# Fitting a nanobody to a bacterial thioesterase family protein

A tryptophan in an arginine-bearing loop, beside a helical surface, marks this site on the target, a thioesterase family protein from Gammaproteobacteria. The binder is a nanobody. All structures and outcomes here are a model's predictions, plausible but never measured.

Target sequence: MFEFHIDPRFSETDALGHINNTVLPVWFEAARADLFRLVHPRLTRDDWPMILASIKVDFIDQIHLGGGVTIRTGIQKIGTKSFTVEQQAFQHDKLVARGEAVLVWFDYRQQTSQPIPEEVRLLLQPHLLENSPA

Starting nanobody: QVQLVESGGGLVQPGGSLRLSCAASGFTFSNYYMTWVRQAPGKGPEWIATIFLYGLPLYADSTKGRFTISRDNAKNTLYLQMTSLKPEDTALYYCARNARAFEPFGDYDYRGPGTQVTVSS

The predicted pose of the binder on its target:
Amino acid sequence: MFEFHIDPRFSETDALGHINNTVLPVWFEAARADLFRLVHPRLTRDDWPMILASIKVDFIDQIHLGGGVTIRTGIQKIGTKSFTVEQQAFQHDKLVARGEAVLVWFDYRQQTSQPIPEEVRLLLQPHLLENSPA
Amino acid sequence: QVQLVESGGGLVQPGGSLRLSCAASGFTFSNYYMTWVRQAPGKGPEWIATIFLYGLPLYADSTKGRFTISRDNAKNTLYLQMTSLKPEDTALYYCARNARAFEPFGDYDYRGPGTQVTVSS
Repeated sequence: MFEFHIDPRFSETDALGHINNTVLPVWFEAARADLFRLVHPRLTRDDWPMILASIKVDFIDQIHLGGGVTIRTGIQKIGTKSFTVEQQAFQHDKLVARGEAVLVWFDYRQQTSQPIPEEVRLLLQPHLLENSPA
Repeated sequence: QVQLVESGGGLVQPGGSLRLSCAASGFTFSNYYMTWVRQAPGKGPEWIATIFLYGLPLYADSTKGRFTISRDNAKNTLYLQMTSLKPEDTALYYCARNARAFEPFGDYDYRGPGTQVTVSS
């Protein structure tokens, strides 16, 4: 799994020092960066090959200032034209949030979804999680 | 209210370097993709680079390898480091806020007034 470390900021908290739930989609997006580098190492706009179709966030525990958060990112499943990203956020080694993101392989010039290329499927497979959390 | 203010432009010789800054205020900077765009006289706007919320960059083919986009979320500031500048880089450079979350290709809802970069001998 990919790992991303983030330090919560005061601007991301409510008045009681708990991280606002609306921050989690932002943190999960940031944590997908290594996956994006894996499948599109050129990092160029004209051939960017993905569109985000959906996200799901489960808020499991409160997240506090004063402790780093580690987000682990893997692949839940690989479909024909899409793949589902699985993400888990930990603070003090405790699971505090979980996320899913469905990314569709997409040709922006033609405005159509495309099958995931075989070379990309091979890059994703080592990150496929054996047992996806429910 | 949202404000974006660019600085760091000027006159530079071919092969030179400049660093542009964009000071942001009036919104939660770290929640938005940010973009540099340039517009040369008599031409339409040209997308240069977009930076994701925590620093993943996307570049136009024309400037990749010469320009580096970065952000400092603690200082609410966007940067463009330009090197190996050419006369064709002469343009008004402005920063823009991407309008939609998680869409690096979407429209911009706010832009700054821009800073002029002129590359000539």

Numbering is sequential along each chain and follows no antibody scheme. Mutations are always in the binder, and each mutant is compared with the parent, the best design so far.

## 1. F102K

Problem: Is the F102K mutant predicted to outperform the parent?

Solution: No, it does far worse. In the parent, CDR3's Phe102 rests against target Pro25, Glu29 and Leu52; the mutant has no reliable placement. Lysine could in principle pair with the glutamate, but that apparently cannot replace the ring's nonpolar packing.

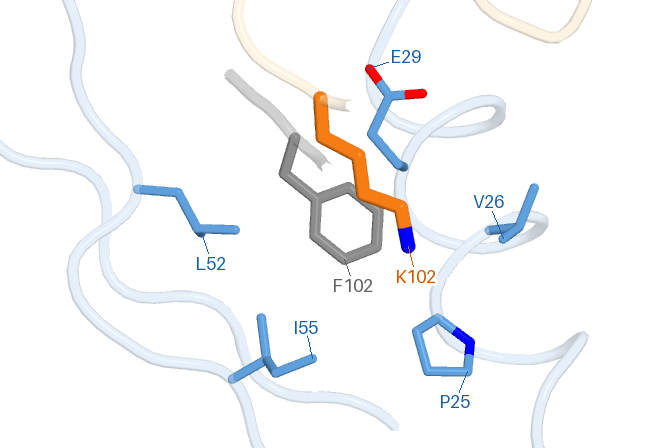
F102K near target Pro25, Glu29 and Leu52, with the old side chain gray, the new one orange and target residues blue. Throughout, dashed lines are the polar contacts of just the one model drawn; the discussion ignores those that don't recur across predictions.

## 2. F52L/A101H

Problem: Does F52L/A101H bring a gain in predicted affinity?

Solution: No, it brings a large loss. The parent's Phe52, in CDR2, meets target Phe36 and Trp48, while its Ala101 makes no steady contact. The mutant's position is uncertain. Leucine may fill that aromatic cluster poorly, though the histidine could also be responsible.

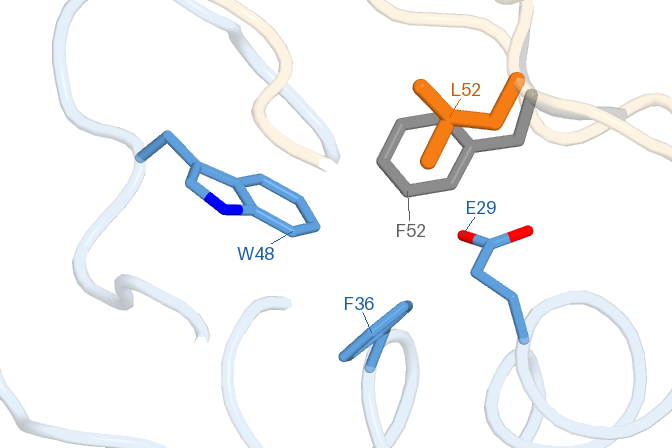
F52L beside target Glu29, Phe36 and Trp48.

## 3. Y33E/P57T

Problem: True or false: Y33E/P57T strengthens modelled binding.

Solution: False; modelled binding gets much weaker. CDR1's Tyr33 packs against and hydrogen-bonds to target Glu29, while binder Pro57 only grazes target Arg37 and Leu43. No dependable complex emerges for the mutant. Repulsion between glutamates is plausible, but losing proline may also loosen CDR2.

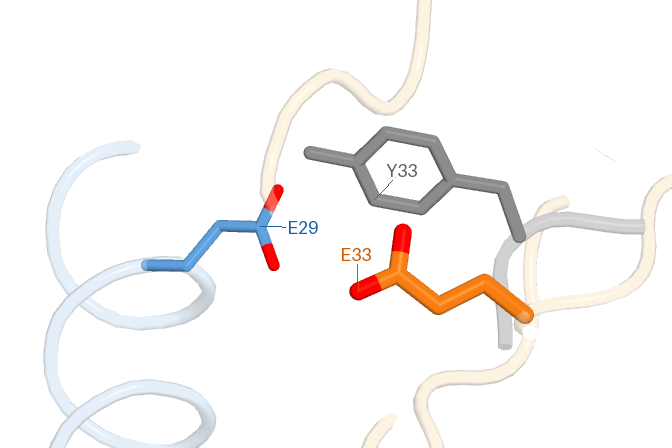
Y33E beside target Glu29.

## 4. Y33F/Y54K

Problem: Is Y33F/Y54K tolerated without loss of predicted affinity?

Solution: No, predicted affinity falls, and the model cannot place the mutant confidently. Phenylalanine lacks the hydroxyl that Tyr33 offers target Glu29. Lysine replaces Tyr54, which touches target Phe4, Ile6, Arg9 and Ala30 and hydrogen-bonds to Glu12. Either mutation could account for the loss.

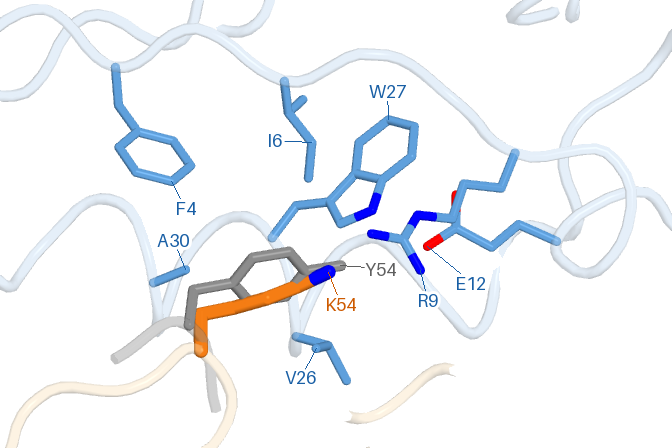
Y54K among target Phe4, Ile6, Arg9, Glu12 and Ala30.

## 5. F52Y/F105Y

Problem: Is the F52Y/F105Y mutant expected to bind better than the parent?

Solution: No, it is expected to bind far worse. Both parent rings touch target Trp48, with binder Phe105 also reaching target Arg45 and Tyr108. The mutant finds no convincing fit, perhaps because burying either new hydroxyl without a partner is costly.

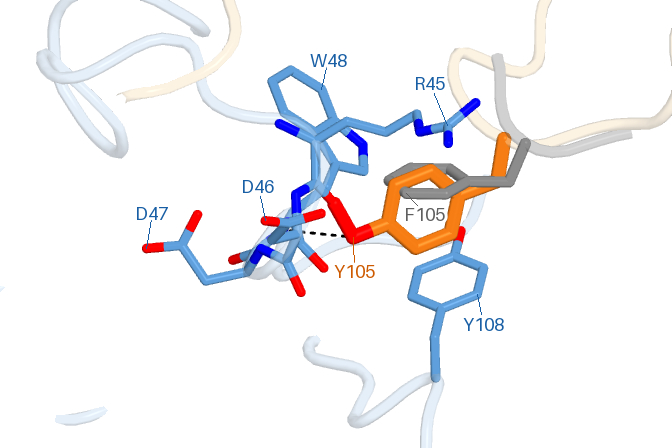
F105Y near target Arg45, Trp48 and Tyr108.

## 6. Y33Q

Problem: Does Y33Q raise computed affinity?

Solution: No, it lowers it sharply. The parent's Tyr33 engages target Glu29, whereas the mutant's contacts cannot be assigned reliably. Glutamine is neutral and can donate hydrogen bonds, so tyrosine's ring or reach probably matters as well.

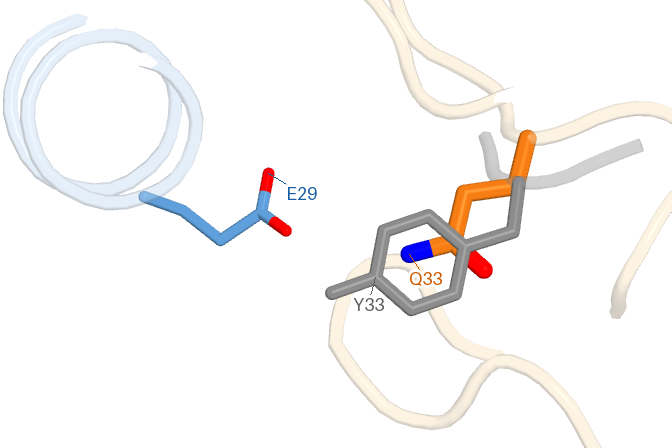
Y33Q beside target Glu29.

## 7. Y54L

Problem: True or false: Y54L strengthens predicted binding.

Solution: True, predicted binding improves, and this mutant becomes the parent. Leu54 gives up tyrosine's contacts with target Phe4, Ile6, Arg9 and Glu12, and sits on the target helix at Val26, Trp27 and Ala30. A compact nonpolar side chain seems to suit this patch well enough to offset a lost hydrogen bond.

Elsewhere, binder Leu58 gains target Arg45 and binder Pro104 gains target Trp48, while binder Asp61 no longer lies near the like-charged target Asp46. Binder Leu56 loses target Leu43, and binder Tyr59 loses a backbone hydrogen bond to target Arg45.

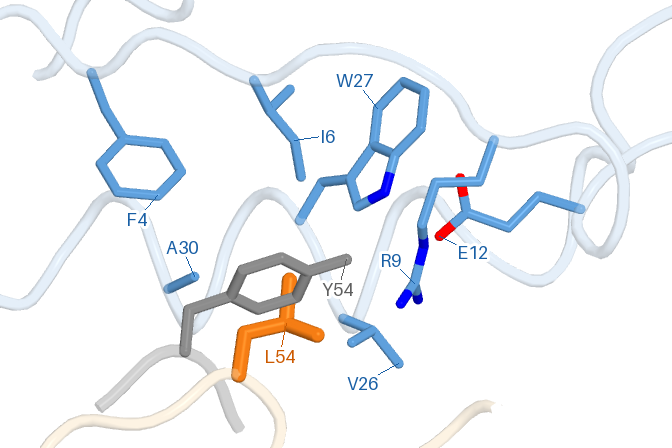
Y54L among target Phe4, Glu12, Val26, Trp27 and Ala30.

## 8. L56K/F102W

Problem: Does L56K/F102W preserve modelled affinity?

Solution: No, the modelled loss is large. In the parent, Leu56 covers target Ala33 and Phe36, and Phe102 covers target Pro25, Glu29 and Leu52. The mutant has no trustworthy placement. Charge on the first patch, excess bulk on the second, or both could be the cause.

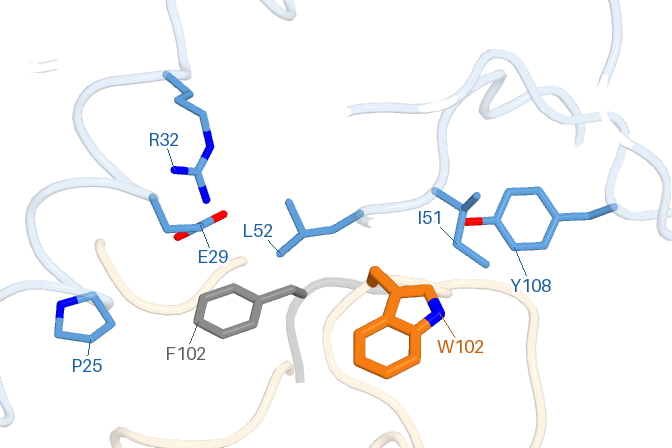
F102W laid onto the parent's pose, near target Pro25, Glu29 and Leu52.

## 9. E103D/F105M

Problem: Is the E103D/F105M mutant predicted to outperform the parent?

Solution: Yes, and both mutations join Y54L in the parent. Binder Glu103 leans on target Tyr108, which the shorter aspartate only brushes. Met105 keeps phenylalanine's contacts with target Arg45 and Tyr108 and trades Asp46 for Trp48. Flexible methionine may fit the tryptophan better, but neither mutation is tested alone. Binder Leu56 also regains target Leu43, and binder Asp61 again approaches target Asp46.

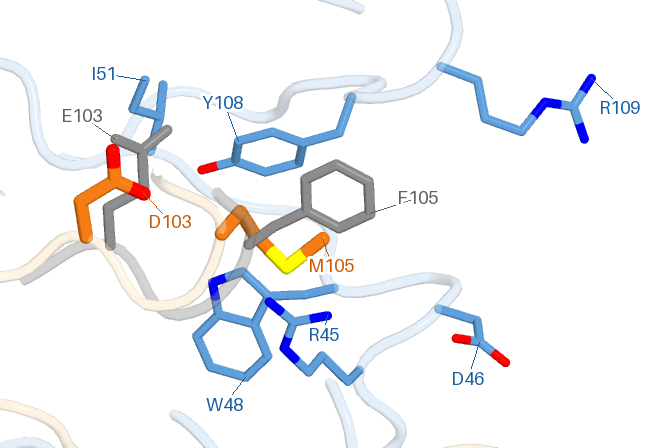
E103D/F105M near target Arg45, Asp46, Trp48 and Tyr108.

## 10. Y59N

Problem: Does Y59N bring a gain in predicted affinity?

Solution: Yes, predicted affinity improves, and Y59N is carried forward. Tyr59 pairs its backbone with those of target Leu43 and Arg45. Asn59 keeps the first bond and replaces the second with a backbone hydrogen bond to target Thr44. Framework Trp47 also gains target Thr44, while binder Leu56 loses target Leu43. The benefit may come from a subtle reseating against the target loop.

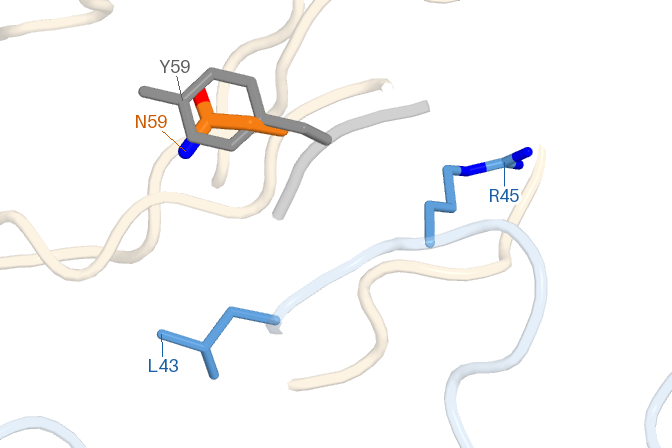
Y59N beside target Leu43 and Arg45.

## 11. L58E

Problem: True or false: L58E strengthens computed binding.

Solution: False; computed binding is far weaker. The parent's Leu58 nestles among target Leu43, Thr44, Arg45 and Trp48, and the mutant has no clear binding position. Despite the nearby arginine, this niche probably penalizes a buried charge.

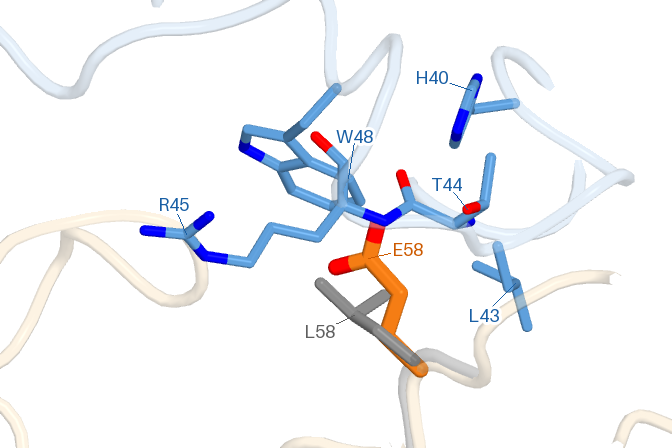
L58E laid onto the parent's pose, among target Leu43, Thr44, Arg45 and Trp48.

## 12. P104R

Problem: Is P104R tolerated without loss of predicted affinity?

Solution: No, predicted affinity drops steeply. Binder Pro104 lies against target Trp48 and makes a backbone hydrogen bond to target Arg45; the mutant's contacts are uncertain. Arginine may relax the CDR3 turn or bring unwelcome positive charge toward that target arginine.

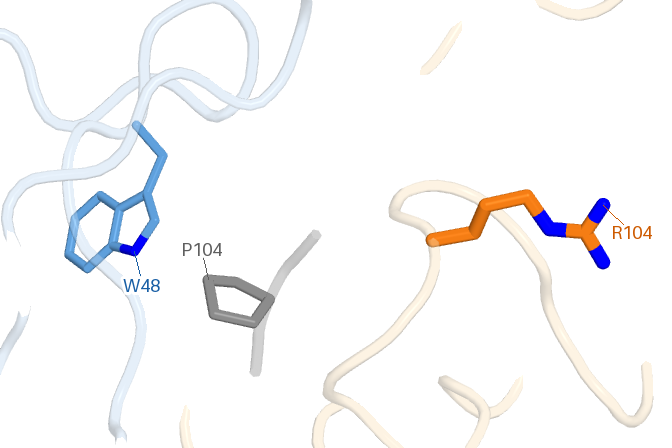
P104R laid onto the parent's pose, beside target Trp48.

## 13. L54V/L58F

Problem: Is the L54V/L58F mutant expected to bind better than the parent?

Solution: No, it is expected to bind far worse. Leu54 reaches target Val26 and Ala30, but the shorter valine reaches only Ala30. Phe58 keeps target Leu43, Arg45 and Trp48 but loses Thr44, as does binder Asn59. New contacts from binder Leu53 to target Glu29 and binder Leu56 to target Leu43 do not compensate. Both replacements are nonpolar, which suggests that shape matters at one or both positions.

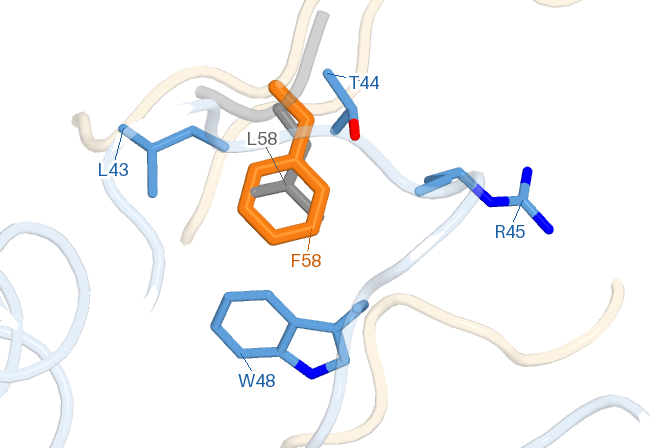
L58F among target Leu43, Thr44, Arg45 and Trp48.

## 14. M105Q

Problem: Does M105Q raise modelled affinity?

Solution: No, it reduces it. Gln105 still touches target Arg45 and Tyr108 and hydrogen-bonds to the arginine's backbone, but lacks methionine's contact with target Trp48. Binder Asn59 also loses its bond to target Thr44. A polar amide is probably a poorer neighbor for tryptophan than a thioether.

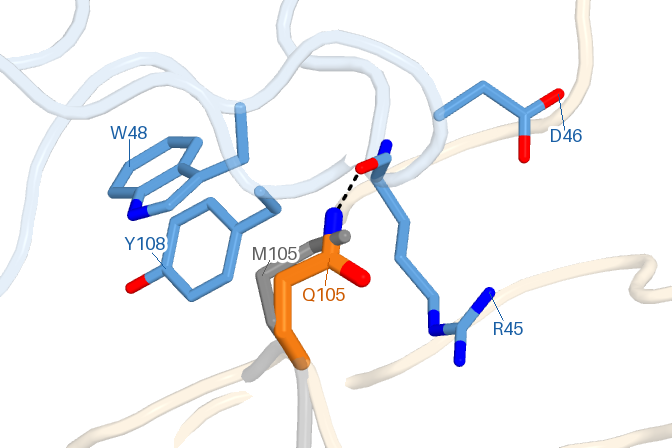
M105Q near target Arg45, Trp48 and Tyr108.

## 15. P104W

Problem: True or false: P104W strengthens predicted binding.

Solution: False; predicted binding gets much weaker. Proline's contacts with target Arg45 and Trp48 give way to an ill-defined complex. Since arginine also fares badly here, the position likely needs proline's small size or its backbone constraint.

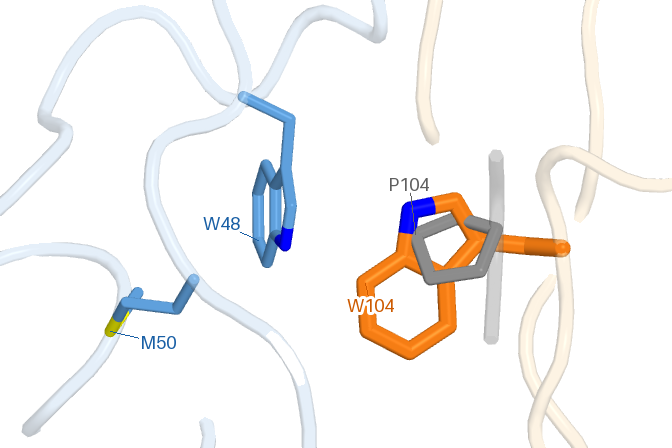
P104W laid onto the parent's pose, near target Trp48 and Met50.

## The resulting design

The best design is mutant 10, carrying Y54L/Y59N/E103D/F105M. It is predicted to bind far better than the starting nanobody, with a confidently modelled interface.

Final sequence: QVQLVESGGGLVQPGGSLRLSCAASGFTFSNYYMTWVRQAPGKGPEWIATIFLLGLPLNADSTKGRFTISRDNAKNTLYLQMTSLKPEDTALYYCARNARAFDPMGDYDYRGPGTQVTVSS

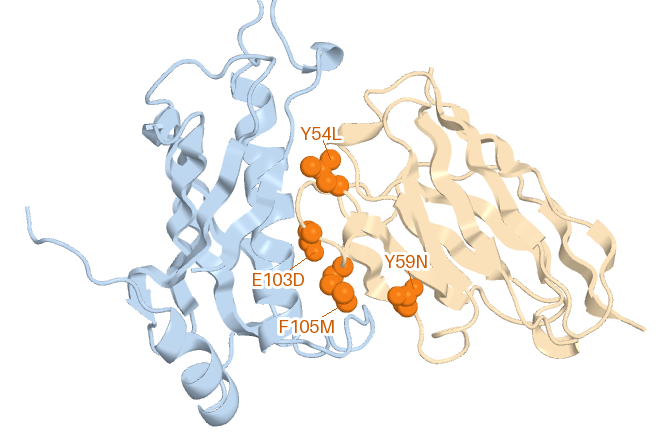
The final complex, with the target pale blue, the binder pale orange and the side chains changed by Y54L/Y59N/E103D/F105M as orange spheres.

## What this target wants from a binder

On the target's helical surface, the predictions favor well-sized nonpolar side chains: binder Leu54 against target Val26 and Ala30, binder Leu56 against target Ala33 and Phe36, and binder Phe102 against target Pro25 and the neighboring strand's Leu52. Binder Tyr33 supplies both a ring and a hydrogen bond to target Glu29.

Around target Trp48, they favor the binder's aromatic Phe52, aliphatic Leu58, compact Pro104 and flexible Met105, the last introduced together with Asp103. Binder Asn59 holds the same loop through backbone hydrogen bonds, and framework Asp61 forms a salt bridge with target Arg42.

The predictions argue against charge at binder positions 58 and 102, glutamine at 33 or 105, and large residues at 104. The preferences at 52 and 56 are less certain, because those positions change only in double mutants.